# Minibinder variants against a Thermococci phosphoesterase

The site on this phosphoesterase from Thermococci posed a mixed chemical problem. It consisted mostly of loops, where prolines and aromatic rings lay among charged side chains and exposed backbone. A binder had to cover the nonpolar surfaces while finding partners for any polar groups it cut off from water.

Target sequence: MKVGVLSDTHIPKAYFPPQIFEFLKKRNVQYIIHAGDITSKEFLEKLEEVAPVIAVKGNMDRIDLPEEEKIEIGNFSILILHGHQFLSLNLDNLTYKALEEEVDILVFGHTHRPYYNVVRSYGREIILLNPGSPTLPRMSEPTFAILEVSNEDIDVHFYNVFSL

Starting binder, 91 residues: QEELITKEELKEKLEEFLEYLEKYGGSSGSPYLSSVGLNFSNFTKEKLKKYVVNMFVMYFFDDEPEEYQEKLKEQILKSESFEEFIKYLKQ

Backbone model:
Amino acid sequence: MKVGVLSDTHIPKAYFPPQIFEFLKKRNVQYIIHAGDITSKEFLEKLEEVAPVIAVKGNMDRIDLPEEEKIEIGNFSILILHGHQFLSLNLDNLTYKALEEEVDILVFGHTHRPYYNVVRSYGREIILLNPGSPTLPRMSEPTFAILEVSNEDIDVHFYNVFSL
Amino acid sequence: QEELITKEELKEKLEEFLEYLEKYGGSSGSPYLSSVGLNFSNFTKEKLKKYVVNMFVMYFFDDEPEEYQEKLKEQILKSESFEEFIKYLKQ
């Protein structure tokens, strides 16, 4: 099972290359997670043409979206939030939030930079994931991610829009 | 018509932007990415121009008013320096 993961697209202010839609379609993603700062309803509708979208509200969004979403994919639970709710986006705050919510994966955005870390704590393995921004990166590559979920494993793949 | 960026300034910023693209498009500095270098073969020339001019203006001029940014994009898209830059990226 494949899940597209996007954040901080900021459409229409930024430009979203259509090649990203084609890439997600070619990989047969079954869902798209958007961790906030979208920002137009029209862009969200275009993403829905590719696959069902689970989106949360970022600090720049005016669309009616939830602040957080918790979903299950395969045997794994995923928490999605933008991250503007934290005073500081650091390893301890993100880890503690994931433990409190009893999730296997925390997907966040806000920084416009890709982030990946696996924390092993209290007999659990937690993935902390920021897909970055495919349109408005900050001191990083322009990126998005795909989760590959099986019964026993989760693989995270980052993609650089400059090299698609 | 008013010139928002001089030819010399545009060339200088395009050189700086190329360094950025090569740094983040070539060998990835991120342990999370595999990279094979800059690859725009899936972009038409027109779509590449639009993607690149948006990123360029956002990279250098994000703090300017939106109307200024749009006029600047229009000027850059017409420049010979930007056309040569895009040709270089597409090869």

All structures and binding effects here were predicted, and experiments might show something different.

In the starting design, binder Tyr20, Leu21 and Tyr24 of helix 1 gathered around target Phe162. A long binder loop ran from the target strands bearing Tyr116 and Phe158 across to Gln19, and binder helix 2 covered target Tyr15 and its neighbors. Each variant was built on the best design so far, the incumbent, and compared with it.

## The patch around target Pro17 and Gln19

Variant 1, L38M+F43L+K50L, scored far below the starting design. Binder Leu38 had rested against target Phe162, binder Phe43 against target Pro17 and Gln19, and binder Lys50 against target Tyr15. The variant could not be placed reliably on the target, so its contacts were unknown and no single swap could be blamed.

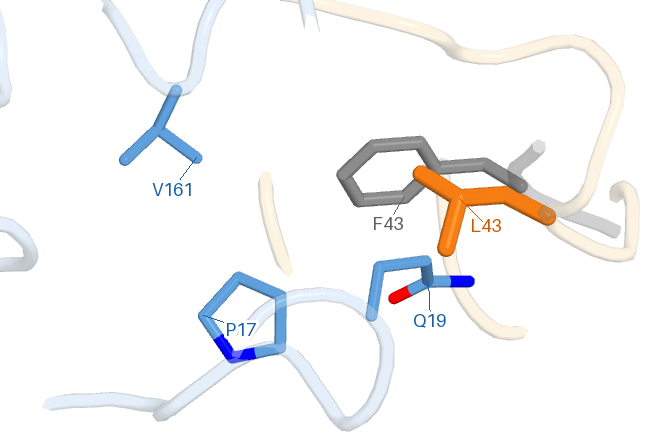
F43L near target Pro17, Gln19 and Val161, with the variant overlaid on the earlier pose (old side chain gray, new one orange, target residues blue). Throughout, dashed lines are the polar contacts of just the one model drawn; some don't hold up in repeat predictions, and the text doesn't count them.

Variant 2, F43W, was predicted to be deleterious. The larger ring in the binder loop still met target Pro17 and Gln19 and also reached Val161, but the backbone of binder Asn42 lost its hydrogen bond to target Gln19. The extra bulk may have displaced the loop.

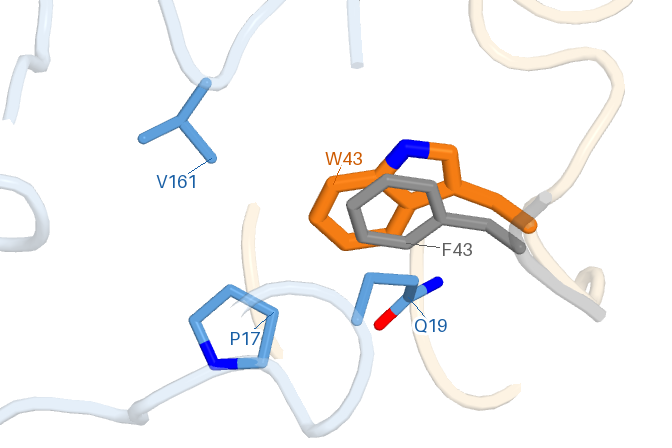
F43W beside target Pro17, Gln19 and Val161.

Variant 3, K47D, scored far above the starting design and became the incumbent. Lys47, in binder helix 2, had only leaned on target Pro18. Aspartate kept that contact, settled against target Gln19 and formed hydrogen bonds to target Tyr15 and Gln19. A short carboxylate probably suited these neighbors because both could donate hydrogen bonds, which lysine's ammonium group cannot accept.

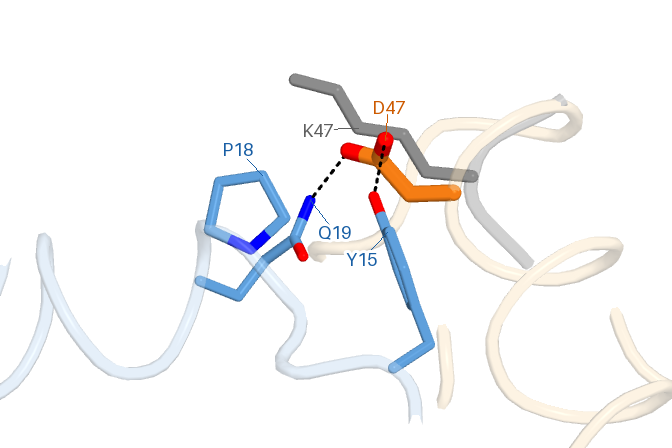
K47D with target Tyr15, Pro18 and Gln19.

## From target Leu136 to the strand at Phe158

Variant 4, V36K+T44S+M58N, was predicted to be neutral and was not kept. Binder loop positions 36 and 44 only grazed the target, before and after. In helix 2, Asn58 stayed against target Leu136 but gave up the methionine's reach to target Lys13 and Ala14. Binder Asn54 picked up the Ala14 contact, perhaps in compensation.

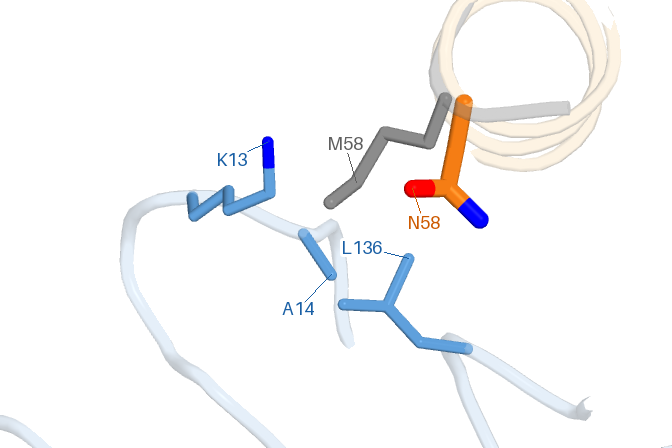
M58N near target Lys13, Ala14 and Leu136.

Variant 5, L33F+M55N, was a poorer predicted binder than the incumbent. In the binder loop, Phe33 gained target Pro114 and Thr143 and left Tyr159. In helix 2, Met55 had lain against target Pro137 and Phe162, whereas asparagine made only glancing contact. Lost nonpolar cover could explain the result, as could crowding by the new ring.

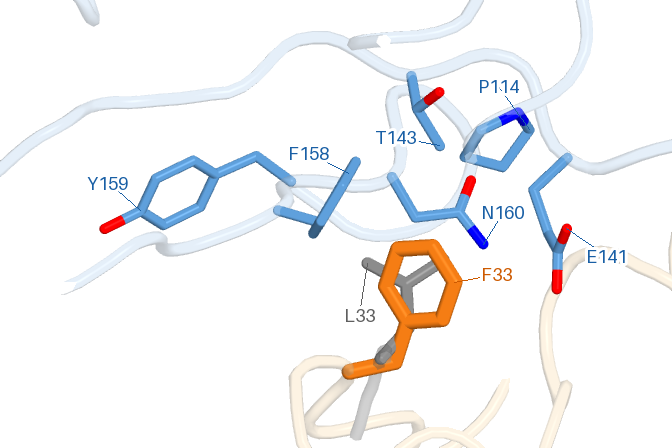
L33F among target Pro114, Glu141, Thr143 and Phe158.

Variant 6, L33V+V36K, was computed to be favorable, and both swaps joined K47D in the incumbent. Binder Val33 kept target Glu141 and Phe158 and traded Tyr159 for Pro114, Thr143 and Asn160. New hydrogen bonds linked binder Ser35 to target Asn160, and the backbone of binder Lys36 and Gly37 to target Ser163. Since V36K had been part of a neutral variant, the compact valine may have let the loop seat more closely, although it was not tested alone.

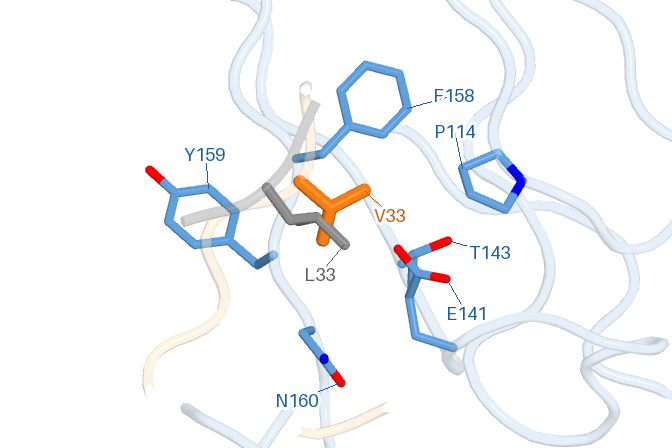
L33V among target Pro114, Glu141, Thr143, Phe158 and Asn160.

Variant 7, V52L, scored level with the incumbent, which stayed in place. Val52 in binder helix 2 had no consistent contact with the target, and leucine merely brushed target Phe162. The position seemed too peripheral for an extra carbon to matter.

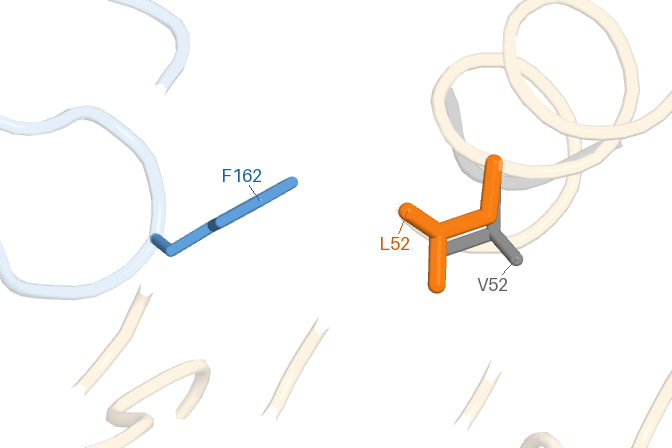
V52L near target Phe162.

Variant 8, V33A, was computed to be unfavorable. Alanine retained target Asn160 but no longer reached Pro114, Glu141, Thr143 or Phe158, and binder Ser30, Tyr32 and Ser35 lost hydrogen bonds. This isolated swap suggested that valine's methyl groups both filled space against the target and positioned the surrounding loop.

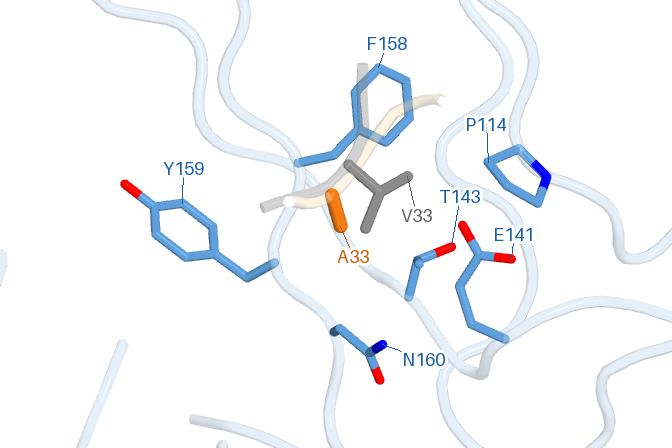
V33A with target Pro114, Glu141, Thr143, Phe158 and Asn160.

## The ring of target Tyr15

Variant 9, G29K+K36S+K50I, scored below the incumbent. Binder position 29 remained marginal to target Glu141, and Ile50 in helix 2 met target Tyr15 as lysine had. The clearer change lay in the binder loop, where positions 36 and 37 lost their backbone hydrogen bonds to target Ser163. Either loop swap might have altered its shape.

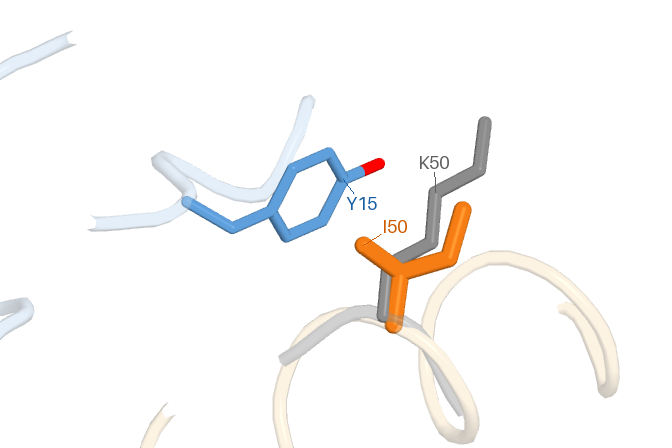
K50I beside target Tyr15.

Variant 10, F43H+K50G+N54D, was predicted to be strongly deleterious. Binder His43 lost the phenylalanine's contact with target Pro17, and binder Gly50 had no side chain to lay across target Tyr15. A new hydrogen bond from binder Asp54 to the Tyr15 backbone did not make up the difference. Reduced nonpolar contact and a flexible glycine within helix 2 were both plausible costs.

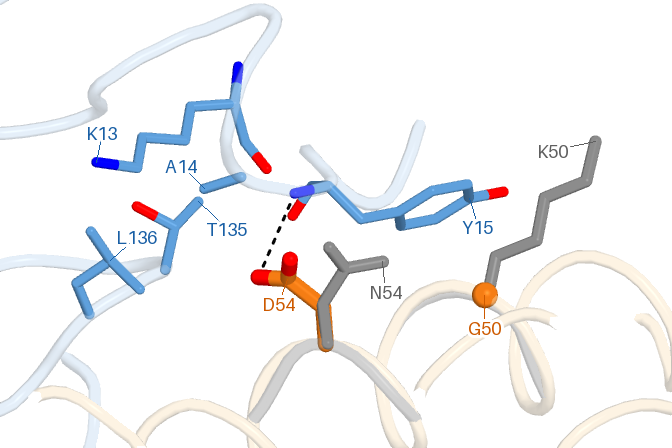
N54D and K50G near target Lys13, Ala14, Tyr15 and Leu136.

## Target Met139 and the aromatic strands

Variant 11, Y24F+F43L, was a poorer predicted binder. Phe24 in binder helix 1 preserved the ring contacts but lacked the hydroxyl that had bonded to the backbone of target Met139. Binder Leu43 still touched target Pro17 and Gln19, though an aliphatic chain may fit proline less well than a flat ring does. The two effects could not be separated.

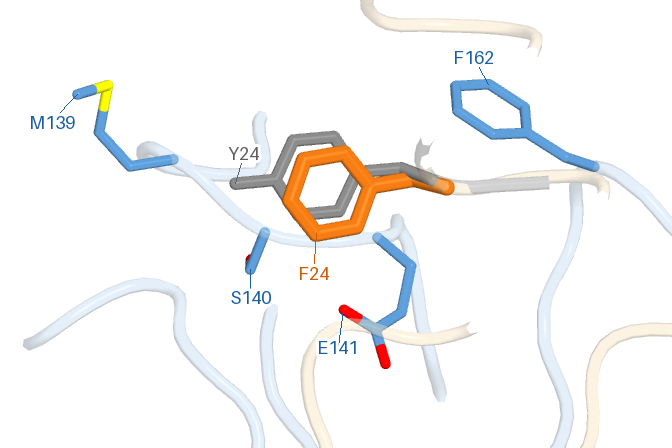
Y24F with target Met139, Ser140, Glu141 and Phe162.

Variant 12, Y32R+V33L+D47E, scored far below the incumbent. Binder Tyr32 had covered target Pro114, Tyr115, Tyr116 and Phe158, but arginine only skimmed the strands. Binder Leu33 retained just Glu141 and Phe158 of valine's target partners, and loop hydrogen bonds disappeared. Binder Glu47 kept its charge and its bond to target Gln19 but lost the one to Tyr15, hinting that length mattered there.

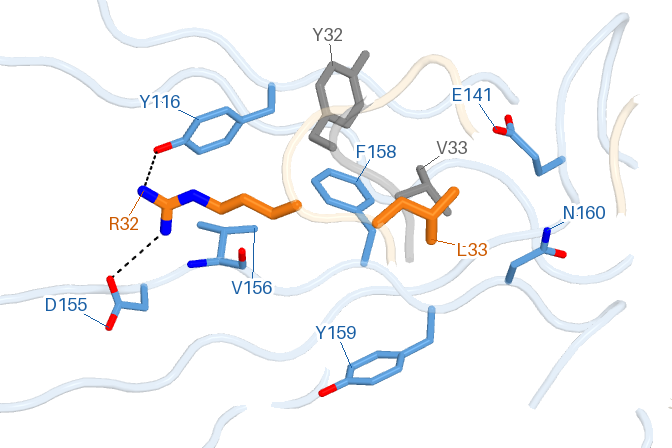
V33L and Y32R near target Tyr116, Glu141, Val156 and Phe158.

Variant 13, Y24M+Y32F+N54V, was computed to be unfavorable. Binder Met24 lost target Met139 altogether, binder Phe32 held only target Phe158, and binder Val54 no longer met target Tyr15. Both tyrosines had bonded to target backbone, so their hydroxyls may have helped to anchor the rings, though no swap was isolated.

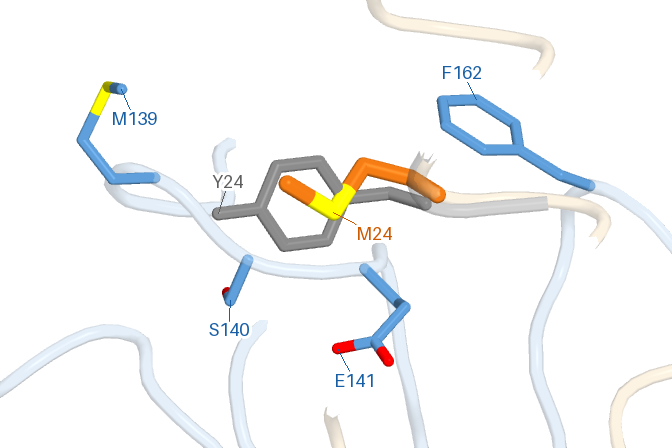
Y24M beside target Met139, Ser140, Glu141 and Phe162.

Variant 14, Y32R+F43W+I86V, was predicted to be deleterious. This time binder Arg32 lay against target Tyr116 and Phe158 and bonded to the backbone of Val156 and Phe158, but both it and binder Val33 lost target Pro114. Binder Trp43, previously unfavorable alone, again reached target Val161. Position 86 in binder helix 4 stayed outside the interface.

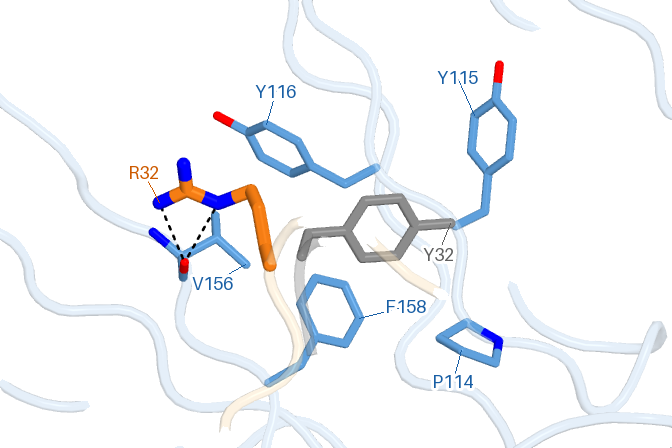
Y32R with target Pro114, Tyr115, Tyr116, Val156 and Phe158.

## Binder helix 2 and the loop leading into it

Variant 15, G29N+N42I+Y51L, was a much poorer predicted binder. In the binder loop, Asn29 gained a backbone hydrogen bond to target Glu141, and Ile42 added contact with target Gln19 and Leu164. Binder Tyr51, however, had spanned target Tyr15, Pro17, Val161 and Phe162 while bonding to the Pro134 backbone, and leucine kept only Pro17 and Phe162. Losing that bridge was a plausible cause, but the loop swaps could have contributed.

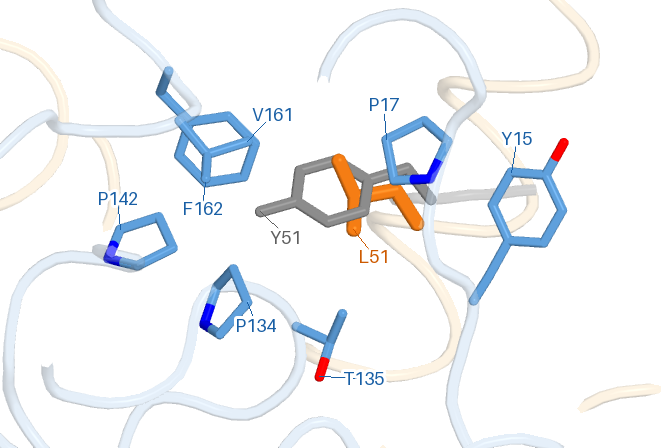
Y51L among target Tyr15, Pro17, Pro134, Val161 and Phe162.

Variant 16, T44S+N54Y+M58N, was predicted to be beneficial, and all three swaps entered the incumbent. Binder Tyr54 extended across target Lys13 as well as Ala14 and Tyr15. Binder Asn58 now formed hydrogen bonds to the backbone and side chain of that lysine, which also bonded to binder Gln69. Binder Ser44 remained at the fringe. T44S and M58N had appeared in a neutral variant, so the new ring may have helped to position the lysine for these polar partners.

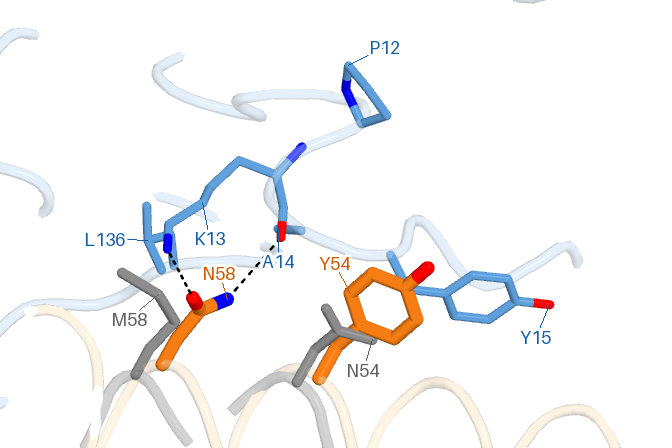
N54Y and M58N beside target Lys13, Ala14, Tyr15 and Leu136.

Variant 17, N42S+N58Q, was computed to be neutral and was not carried forward. Binder position 42 bonded to target Gln19 through its backbone, which serine preserved. Binder Gln58 stayed against target Leu136, but the hydrogen bonds from binder positions 58 and 69 to target Lys13 vanished. The contacts did not explain why this cost so little.

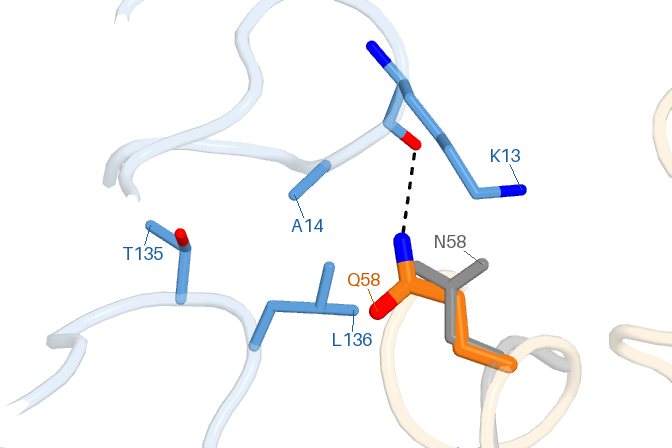
N58Q near target Lys13, Ala14, Thr135 and Leu136.

Variant 18, V33Y+G37Y+Y54F, scored below the incumbent. Binder Phe54 retained the tyrosine's contacts, which pointed to the loop as the likelier cause. There binder Tyr33 scarcely reached target Phe158, binder Tyr37 lost the backbone bond to target Ser163, and binder Tyr32 came away from target Pro114 and Tyr115. The added rings were probably too bulky for a closely seated loop.

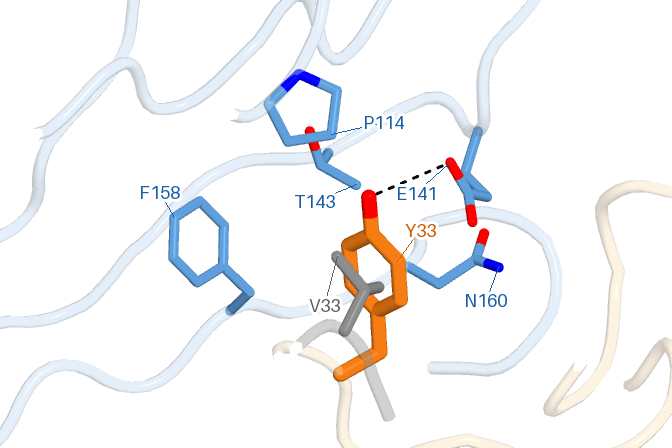
V33Y with target Pro114, Glu141, Thr143, Phe158 and Asn160.

## The whole interface

The best design was variant 16, which carried L33V+V36K+T44S+K47D+N54Y+M58N. It scored far above the start, and its interface was predicted with confidence.

Final sequence: QEELITKEELKEKLEEFLEYLEKYGGSSGSPYVSSKGLNFSNFSKEDLKKYVVYMFVNYFFDDEPEEYQEKLKEQILKSESFEEFIKYLKQ

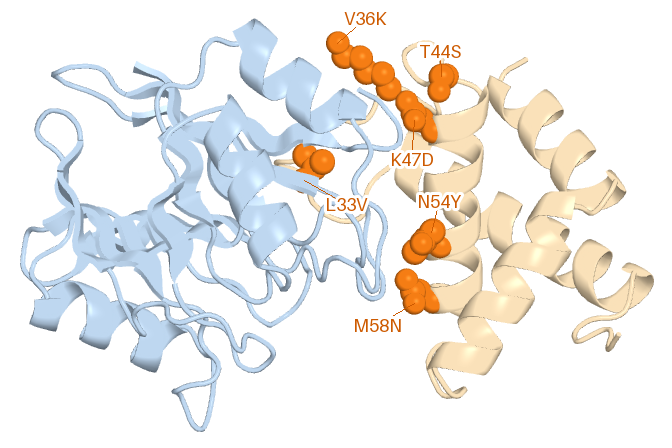
The final complex, with the target pale blue, the binder pale orange and side chains that differ from the start as orange spheres.

The predictions favored a binder that kept a nonpolar collar around target Phe162, supplied here by Tyr20, Leu21, Tyr24, Leu38, Phe40, Tyr51 and Met55. Tyrosines at binder positions 24, 32 and 51 combined ring contact with hydrogen bonds to target backbone. Every variant replacing one scored lower, though always alongside other swaps.

The clearest preferences came from single swaps in the binder: a short carboxylate, aspartate, at 47 facing target Tyr15 and Gln19; valine over alanine at 33; and phenylalanine over tryptophan at 43. Combined swaps also supported an aromatic ring at 54 against target Lys13 to Tyr15, and a loop lying close enough for its backbone to bond to target Ser163. Binder positions 42, 44, 52 and 58 appeared to tolerate modest changes.

The predictions argued against rings or alanine at binder position 33 and, less directly, against bulk at 37, glycine at 50, a short polar residue at 55 and arginine at 32. Added contacts did not reliably improve predicted binding when the loop lost its existing hold on the target.